Engineer: The target is dynein light chain Tctex-type 1 from Eucestoda, the tapeworms, and the binder is a nanobody, numbered sequentially along its chain.

Target sequence: MDEGEGQEQAAAFSSIEAAAVLKDTVALCLGKHEFCPCKIEQWTSGIIDQCLIQLAKLNRPFKYIVTCVIMQKNGTSLHTASSCYWDTNTDGSCTVKWENKTMYCIVTCFGLSI

Starting nanobody: QVQLQESGGGLVQPGGSLRLSCAASGLTLKDYVMGWFRQAPGKEREFVAMIDGSIGDTDYADSVKGRFTISRDNGKNTVYLQMDSLKPEDTAVYYCAAQDWARKDNFRKGEGFSWGQGTQVTVSS

Predicted starting complex, target first:
């Protein structure tokens, strides 16, 4: 099957594609670091900026919202949730949880079809 | 077209200091990893220092750690290399280089870079 049949997948958000972008970006930003309170702001800002740049390079007709949480590993738990009222056929989201020995990083992307 | 223009090289005595500049055009620093390589006569080009344009991370060759400092000014689209406590073995042509941010882990290897013309640094008494 090819693009000539107007595949719904070509117009819809791909969580697999977006997750790969988020995962690679977080790894490139944090992969050599241990948790450091003095650098968290620049790390979150850089991760968000690069996620948006790399998502835009996919050349998909979406508006993107990216959120980033970095949390020190300290034995406690974190629960987070989101819900969206949108077009379930085209819009979507994905969340990537990345971790190393000292911290977690949770990045969520929301894609809304234009 | 990415263009990189180095300046600031020269002759200096051992223990002295120099500051190299690399003015970039055709790129926005935050989309790139930027850095410096050097090549002494008869030797292979070697990595000196890099700075991640997005999050500002730096990395250095072991031979220059503690003596050289890489920095950037996004407003001037310029990367700097402050070289202190210079030694005769630092004598080389210093090249500015740029690599796409997504390929920053390959910067040390020197593949696929945009390069400047080089600036000569000579450390001699």
């Amino acid at each position: 099957m090819d693009e000539g049949e107007g595949q719904e997948q070509a117009a819809a958000f791909s969580s697999i594609e977006a997750a790969a972008v988020l995962k690679d970006t977080v790894a490139l930003c944090l992969g050599k670091h241990e948790f450091c309170p003095c650098k968290i702001e620049q790390w979150t800002s850089g991760i968000i900026d690069q996620c948006l740049i790399q998502l835009a390079k996919l050349n998909r007709p979406f508006k993107y919202i990216v959120t980033c949480v970095i949390m020190q590993k300290n034995g406690t738990s974190l629960h987070t949730a989101s819900s969206c009222y949108w077009d379930t056929n085209t819009d979507g989201s994905c969340t990537v949880k990345w971790e190393n020995k000292t911290m977690y990083c949770i990045v969520t992307c929301f894609g809304l079809s234009i | 077209q990415v263009q990189l223009q180095e300046s600031g090289g020269g002759l200096v005595q051992p223990g002295g200091s120099l500051r190299l500049s690399c003015a970039a055009s055709g790129l926005t620093l935050k989309d790139y990893v930027m850095g410096w390589f050097r090549q002494a006569p008869g030797k292979e080009r070697e990595f000196v220092a890099m700075i991640d344009g997005s999050i500002g991370d730096t990395d250095y060759a072991d031979s220059v750690k503690g003596r050289f400092t890489i920095s950037r000014d996004n407003g001037k689209n310029t990367v700097y290399l402050q070289m202190d406590s210079l030694k005769p073995e630092d004598t080389a042509v210093y090249y500015c280089a740029a690599q796409d941010w997504a390929r920053k882990d390959n910067f040390r290897k020197g593949e696929g870079f945009s390069w400047g013309q080089g600036t000569q640094v000579t450390v001699s008494s």

Where is the site?

Analyst: It is mostly helical. The target offers Thr25, Leu28 and Cys29 on one stretch, Lys32 and His33 in a loop, and a helical face running from Lys39 to Lys57. Every structure and every effect on binding here is computed rather than measured.

Engineer: What does p.Lys104Arg do in CDR3? The lysine lies against target Leu28 and hydrogen-bonds to its backbone.

Analyst: Predicted binding is greatly reduced, and the variant cannot be placed with confidence. Arginine keeps the charge, but its broad, flat tip may not fit where lysine's compact amine does.

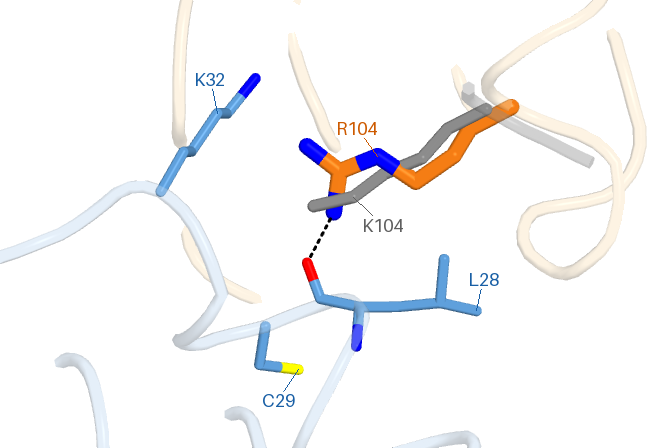
The p.Lys104Arg mutation near target Leu28, Cys29 and Lys32, with the old side chain gray, the new one orange and target residues blue. These views use one predicted model apiece and draw its polar contacts as dashes; some don't hold up in repeat predictions, and the text doesn't count them.

Engineer: And p.Ile55Met in CDR2? Isoleucine rests on target Cys29 and Gly46, with a backbone hydrogen bond to Gln42.

Analyst: It is predicted to be advantageous, and becomes the best design so far. Methionine keeps those contacts and adds target Trp43 and Ile47. Its longer, flexible chain probably reaches further into this hydrophobic patch.

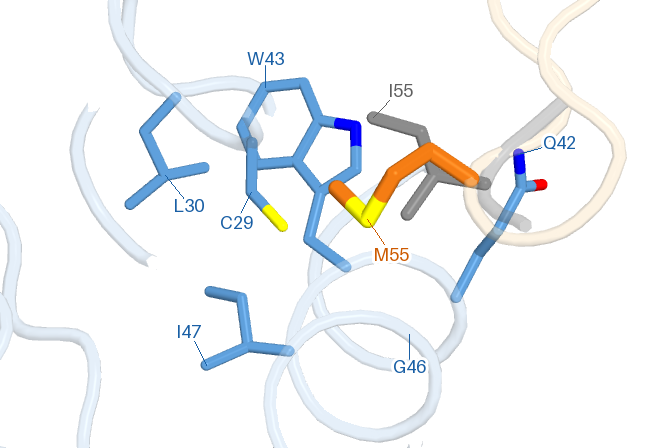
The p.Ile55Met mutation among target Cys29, Leu30, Gln42, Trp43, Gly46 and Ile47.

Engineer: Binder Asp105 only grazes target Leu28 and Lys32. What about p.Asp105Ser?

Analyst: That scores far below the Met55 design, with no reliable binding arrangement. Such light contacts don't explain so large a loss; aspartate may help shape CDR3.

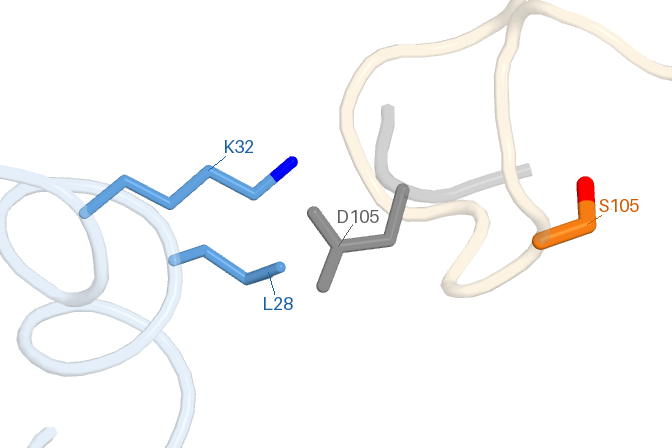
The p.Asp105Ser mutation, overlaid on the earlier design's pose, near target Leu28 and Lys32.

Engineer: In CDR2, Ser54 sits against target Gln50 and hydrogen-bonds to it. How does p.Ser54Thr fare?

Analyst: Predicted binding is essentially unchanged, so serine stays. Threonine preserves the bond and also meets target Gly46, apparently finding room for its methyl group without profiting from it.

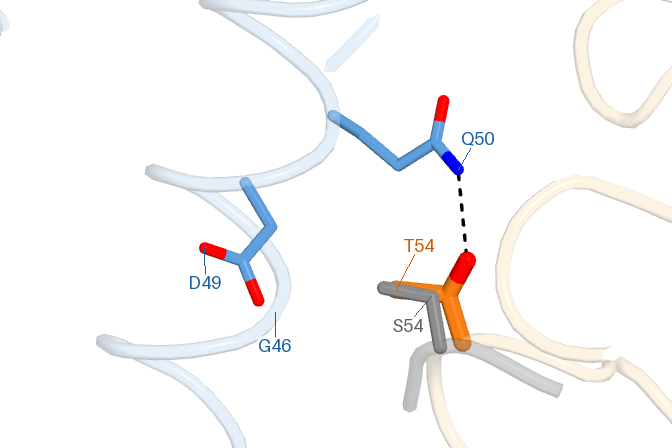
The p.Ser54Thr mutation beside target Gly46, Asp49 and Gln50.

Engineer: Asp100 in CDR3 forms a salt bridge with target Lys57. What happens with p.Asp100Glu?

Analyst: It is predicted to be severely damaging, leaving the complex uncertain. The charge is the same, so the extra methylene may misplace the carboxylate or disturb the loop.

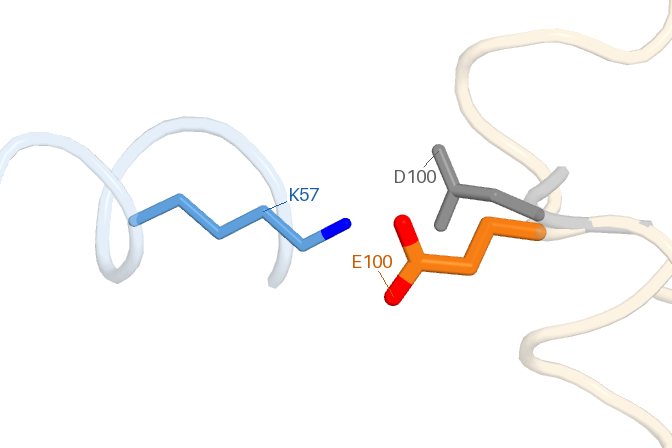
The p.Asp100Glu mutation, overlaid on the earlier design's pose, near target Lys57.

Engineer: Its neighbor Trp101 lies across target Thr25, Leu28, Cys29 and Gln50. What about p.Trp101Gln?

Analyst: The variant scores far below the best design so far, and no dependable pose emerges. A smaller, polar amide presumably cannot cover the surface that the indole ring spans.

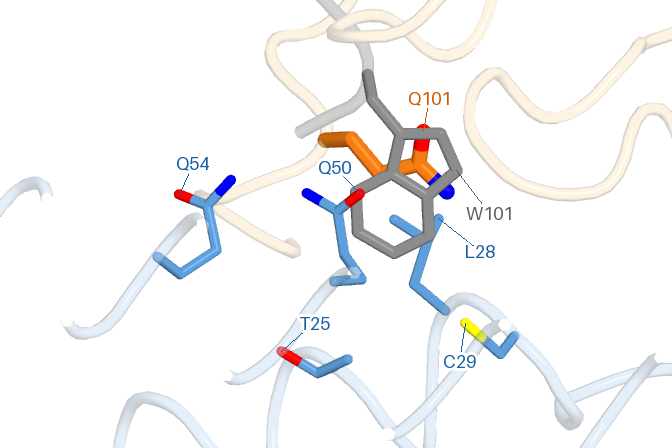
The p.Trp101Gln mutation with target Thr25, Leu28, Cys29, Gln50 and Gln54.

Engineer: And p.Asp57Gln in CDR2, where aspartate touches target His33 and hydrogen-bonds to it?

Analyst: It is predicted to diminish binding sharply, with the nanobody's position unresolved. Glutamine can form hydrogen bonds, but is longer and neutral, so the histidine may need a short, acidic partner.

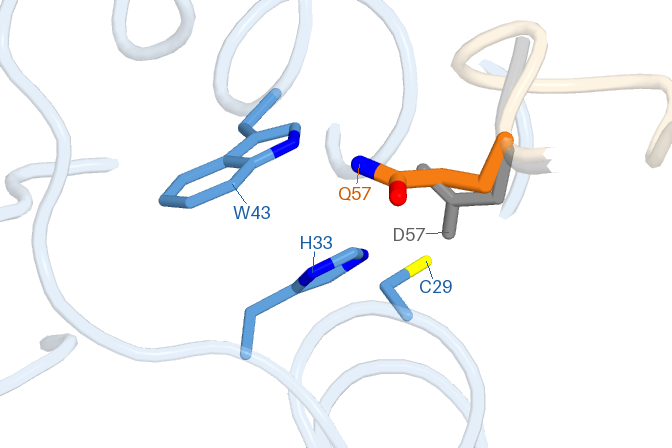
The p.Asp57Gln mutation, overlaid on the earlier design's pose, near target Cys29, His33 and Trp43.

Engineer: What does p.Ser54Val do to the serine that bonds with target Gln50?

Analyst: Predicted binding is reduced. Valine contacts target Gly46 and Gln50 but has no hydroxyl to bond with. Binder Lys30 also loses its backbone hydrogen bond to Gln50, and Met55 its contact with Gly46. Since similarly shaped threonine is tolerated, wholly nonpolar bulk probably suits this polar spot poorly.

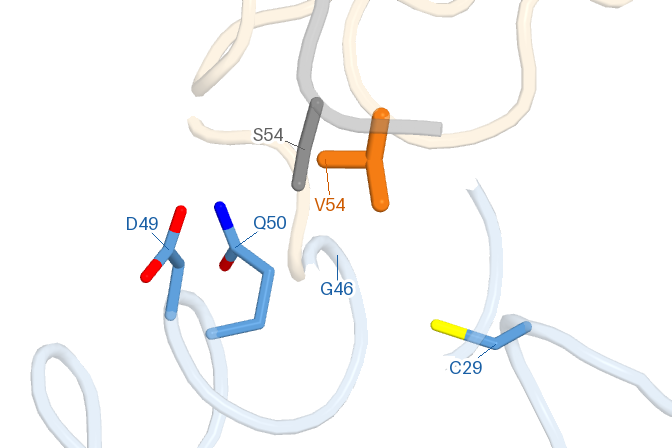
The p.Ser54Val mutation with target Cys29, Gly46, Asp49 and Gln50.

Engineer: Gly53 in CDR2 makes no lasting contact with the target. How does p.Gly53Ala compare?

Analyst: It scores above the Met55 design and is carried forward. Alanine merely brushes target Gln42, while binder Asp105 gains a salt bridge to target Lys32. The benefit may be indirect, with a less flexible backbone steadying CDR2.

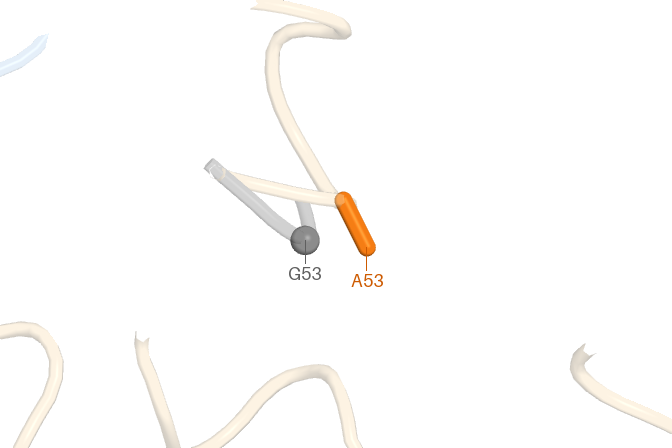
The p.Gly53Ala mutation, with no target residue close enough to be drawn.

Engineer: What about p.Ala53Leu, replacing that alanine at the fringe of target Gln42?

Analyst: It is predicted to be tolerated, with no gain, so alanine remains. Leucine finds no steady target contact, which fits a position that influences the loop more than the interface.

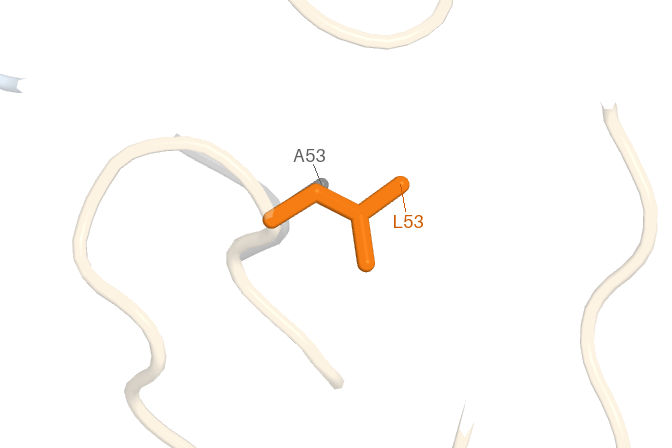
The p.Ala53Leu mutation, with no target residue close enough to be drawn.

Engineer: Consider p.Asp31Glu/p.Phe113Asn. Asp31 in CDR1 just reaches target Ile53, and Phe113 in CDR3 has no persistent target contact.

Analyst: Together they are predicted to boost binding, and both join Met55 and Ala53 in the best design so far. Glu31 settles against Ile53, plausibly through its extra length, while Asn113 stays off the target. The bridge from binder Asp105 to target Lys32 disappears. Neither mutation appears alone, so the credit cannot be assigned.

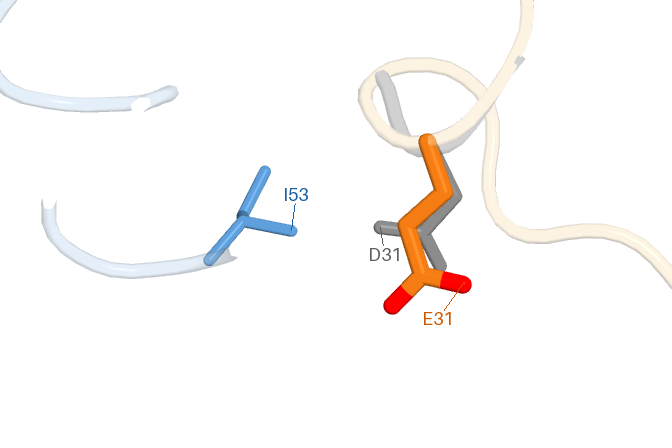
The p.Asp31Glu mutation beside target Ile53.

Engineer: And p.Trp101Met, at the tryptophan covering target Thr25, Leu28, Cys29 and Gln50?

Analyst: Predicted binding is drastically reduced. Methionine keeps only Gln50, and binder Lys104 loses both its hydrogen bond and its packing with target Leu28. Hydrophobicity alone seems insufficient: the broad ring probably covers the patch and supports the nearby loop.

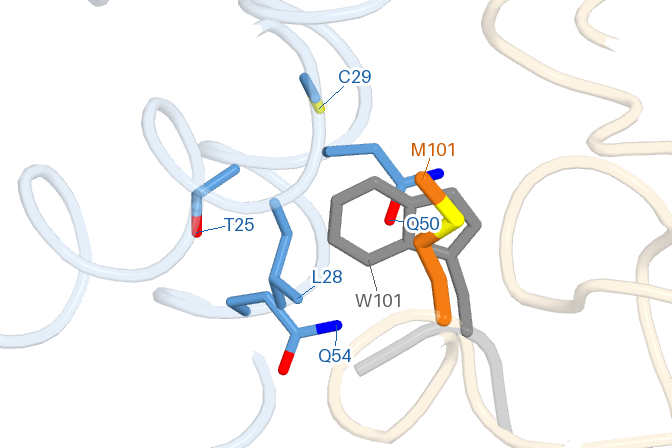
The p.Trp101Met mutation with target Thr25, Leu28, Cys29, Gln50 and Gln54.

Engineer: What about p.Asp57Ile/p.Asp105Leu? The first aspartate bonds to target His33, and the second skims target Leu28 and Lys32.

Analyst: The pair is predicted to be highly damaging, and gives no trustworthy complex. Isoleucine's side chain cannot hydrogen-bond to the histidine, and leucine removes a polar group near the lysine. Either or both could be responsible.

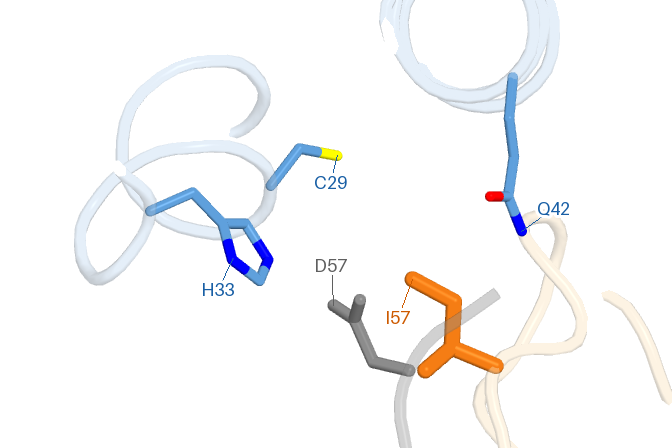
The p.Asp57Ile mutation near target Cys29, His33 and Gln42.

Engineer: How does p.Asp105Asn affect that light contact with target Leu28 and Lys32?

Analyst: It scores level with the best design so far, which keeps aspartate. Asparagine only brushes Leu28. Charge therefore looks dispensable here, and aspartate's size and polar shape may be what serine lacks, though that variant has an earlier background.

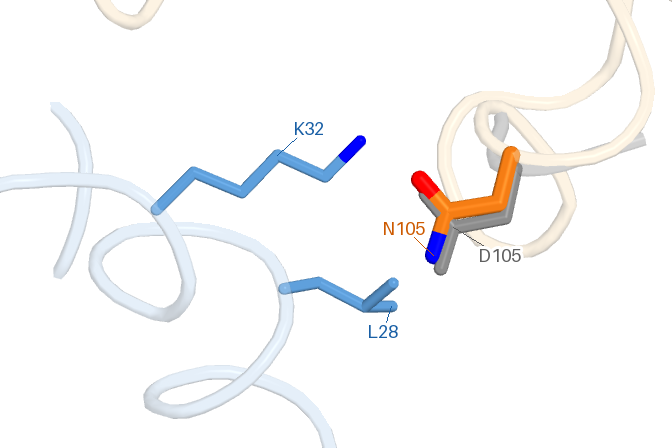
The p.Asp105Asn mutation near target Leu28 and Lys32.

Engineer: Binder Met55 nestles against target Cys29, Trp43, Gly46 and Ile47. What does p.Met55Val do?

Analyst: It is predicted to diminish binding. Valine holds Cys29 and Trp43 but loses Gly46 and Ile47. As with isoleucine, a shorter, branched chain seems to fill the patch less well.

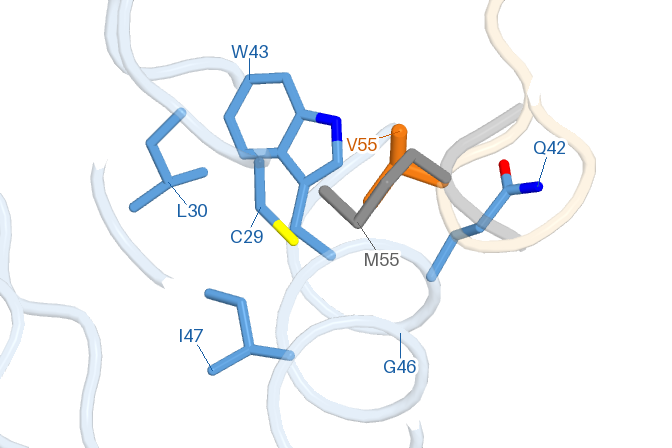
The p.Met55Val mutation among target Cys29, Leu30, Gln42, Trp43, Gly46 and Ile47.

Engineer: And p.Ser54Gly, at the serine hydrogen-bonded to target Gln50?

Analyst: Predicted binding is about the same, and serine is retained. Glycine only grazes target Gln42 and Gly46, while binder Ala53 gains a backbone hydrogen bond to Gln42. That may compensate, and suggests the hydroxyl is optional when nothing bulky replaces it.

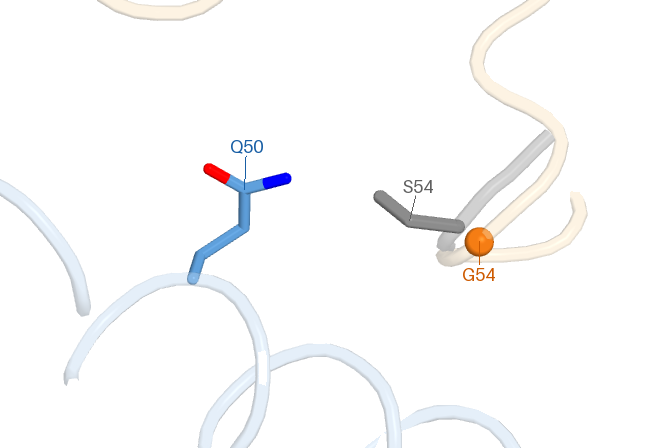
The p.Ser54Gly mutation near target Gln50.

Engineer: What about p.Ser54Tyr/p.Asp105Asn, changing the partner of target Gln50 and the aspartate bordering target Leu28 and Lys32?

Analyst: This variant scores far below the best design so far. Tyrosine lies on target Asp49 and Gln50 and hydrogen-bonds to Asp49, while Asn105 skims Leu28. However, binder Lys30 loses a salt bridge to Asp49, and Met55 loses target Ile47. Asn105 alone is tolerated, so the likely cause is the large ring displacing more useful contacts.

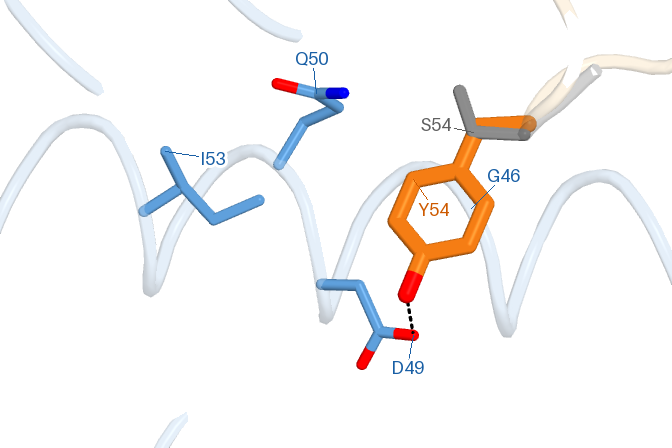
The p.Ser54Tyr mutation with target Gly46, Asp49, Gln50 and Ile53.

Engineer: And p.Ser54Thr/p.Asp105Asn, replacing the same Gln50-bonded serine and lightly engaged aspartate?

Analyst: The combination is predicted to be tolerated, but is not kept. Threonine bonds to target Gln50 and contacts Gly46, asparagine grazes target Leu28 and Lys32, and binder Met55 slips off target Ile47. Both mutations are conservative and neutral separately, which probably explains the lack of net change.

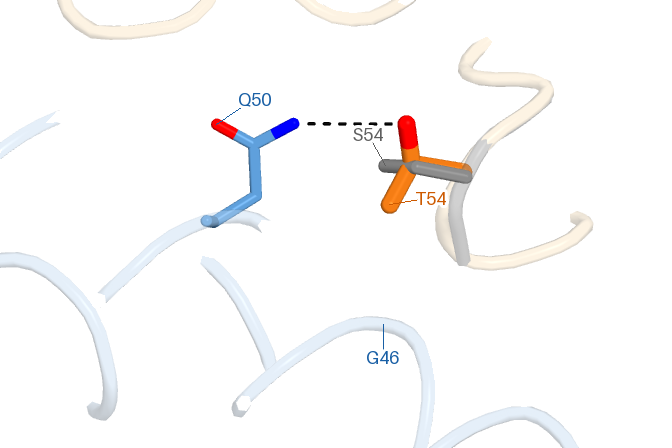
The p.Ser54Thr mutation beside target Gly46 and Gln50.

Engineer: Which design is best overall?

Analyst: The one carrying p.Asp31Glu/p.Gly53Ala/p.Ile55Met/p.Phe113Asn. It scores far above the start, and its predicted interface is confident.

Final sequence: QVQLQESGGGLVQPGGSLRLSCAASGLTLKEYVMGWFRQAPGKEREFVAMIDASMGDTDYADSVKGRFTISRDNGKNTVYLQMDSLKPEDTAVYYCAAQDWARKDNFRKGEGNSWGQGTQVTVSS

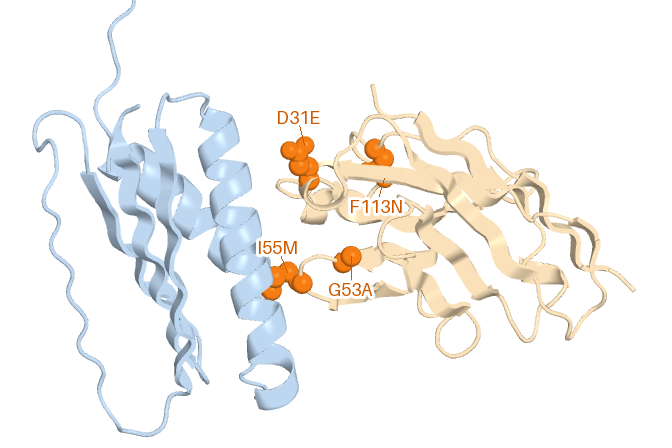
The final complex, with the target pale blue, the binder pale orange and side chains that differ from the start as orange spheres.

Engineer: So what does this target want from a binder?

Analyst: The predictions favor a hydrophobic core around target Cys29: a broad aromatic ring at binder position 101, also covering target Thr25, Leu28 and Gln50, and a long, flexible methionine at 55, reaching target Trp43, Gly46 and Ile47. Around it they favor closely fitted polar partners: binder Asp57 for target His33, Asp100 for target Lys57, Lys104 for the target's Leu28 backbone, and Lys30 for target Asp49 and Gln50.

At the edges, they favor serine, threonine or glycine at binder position 54, aspartate or asparagine at 105, and alanine over glycine at 53. Glu31, against target Ile53, is supported only together with Asn113. They argue against shrinking the core side chains, placing nonpolar or large groups at 54, and assuming that a swap at 100 or 104 is safe because it preserves charge.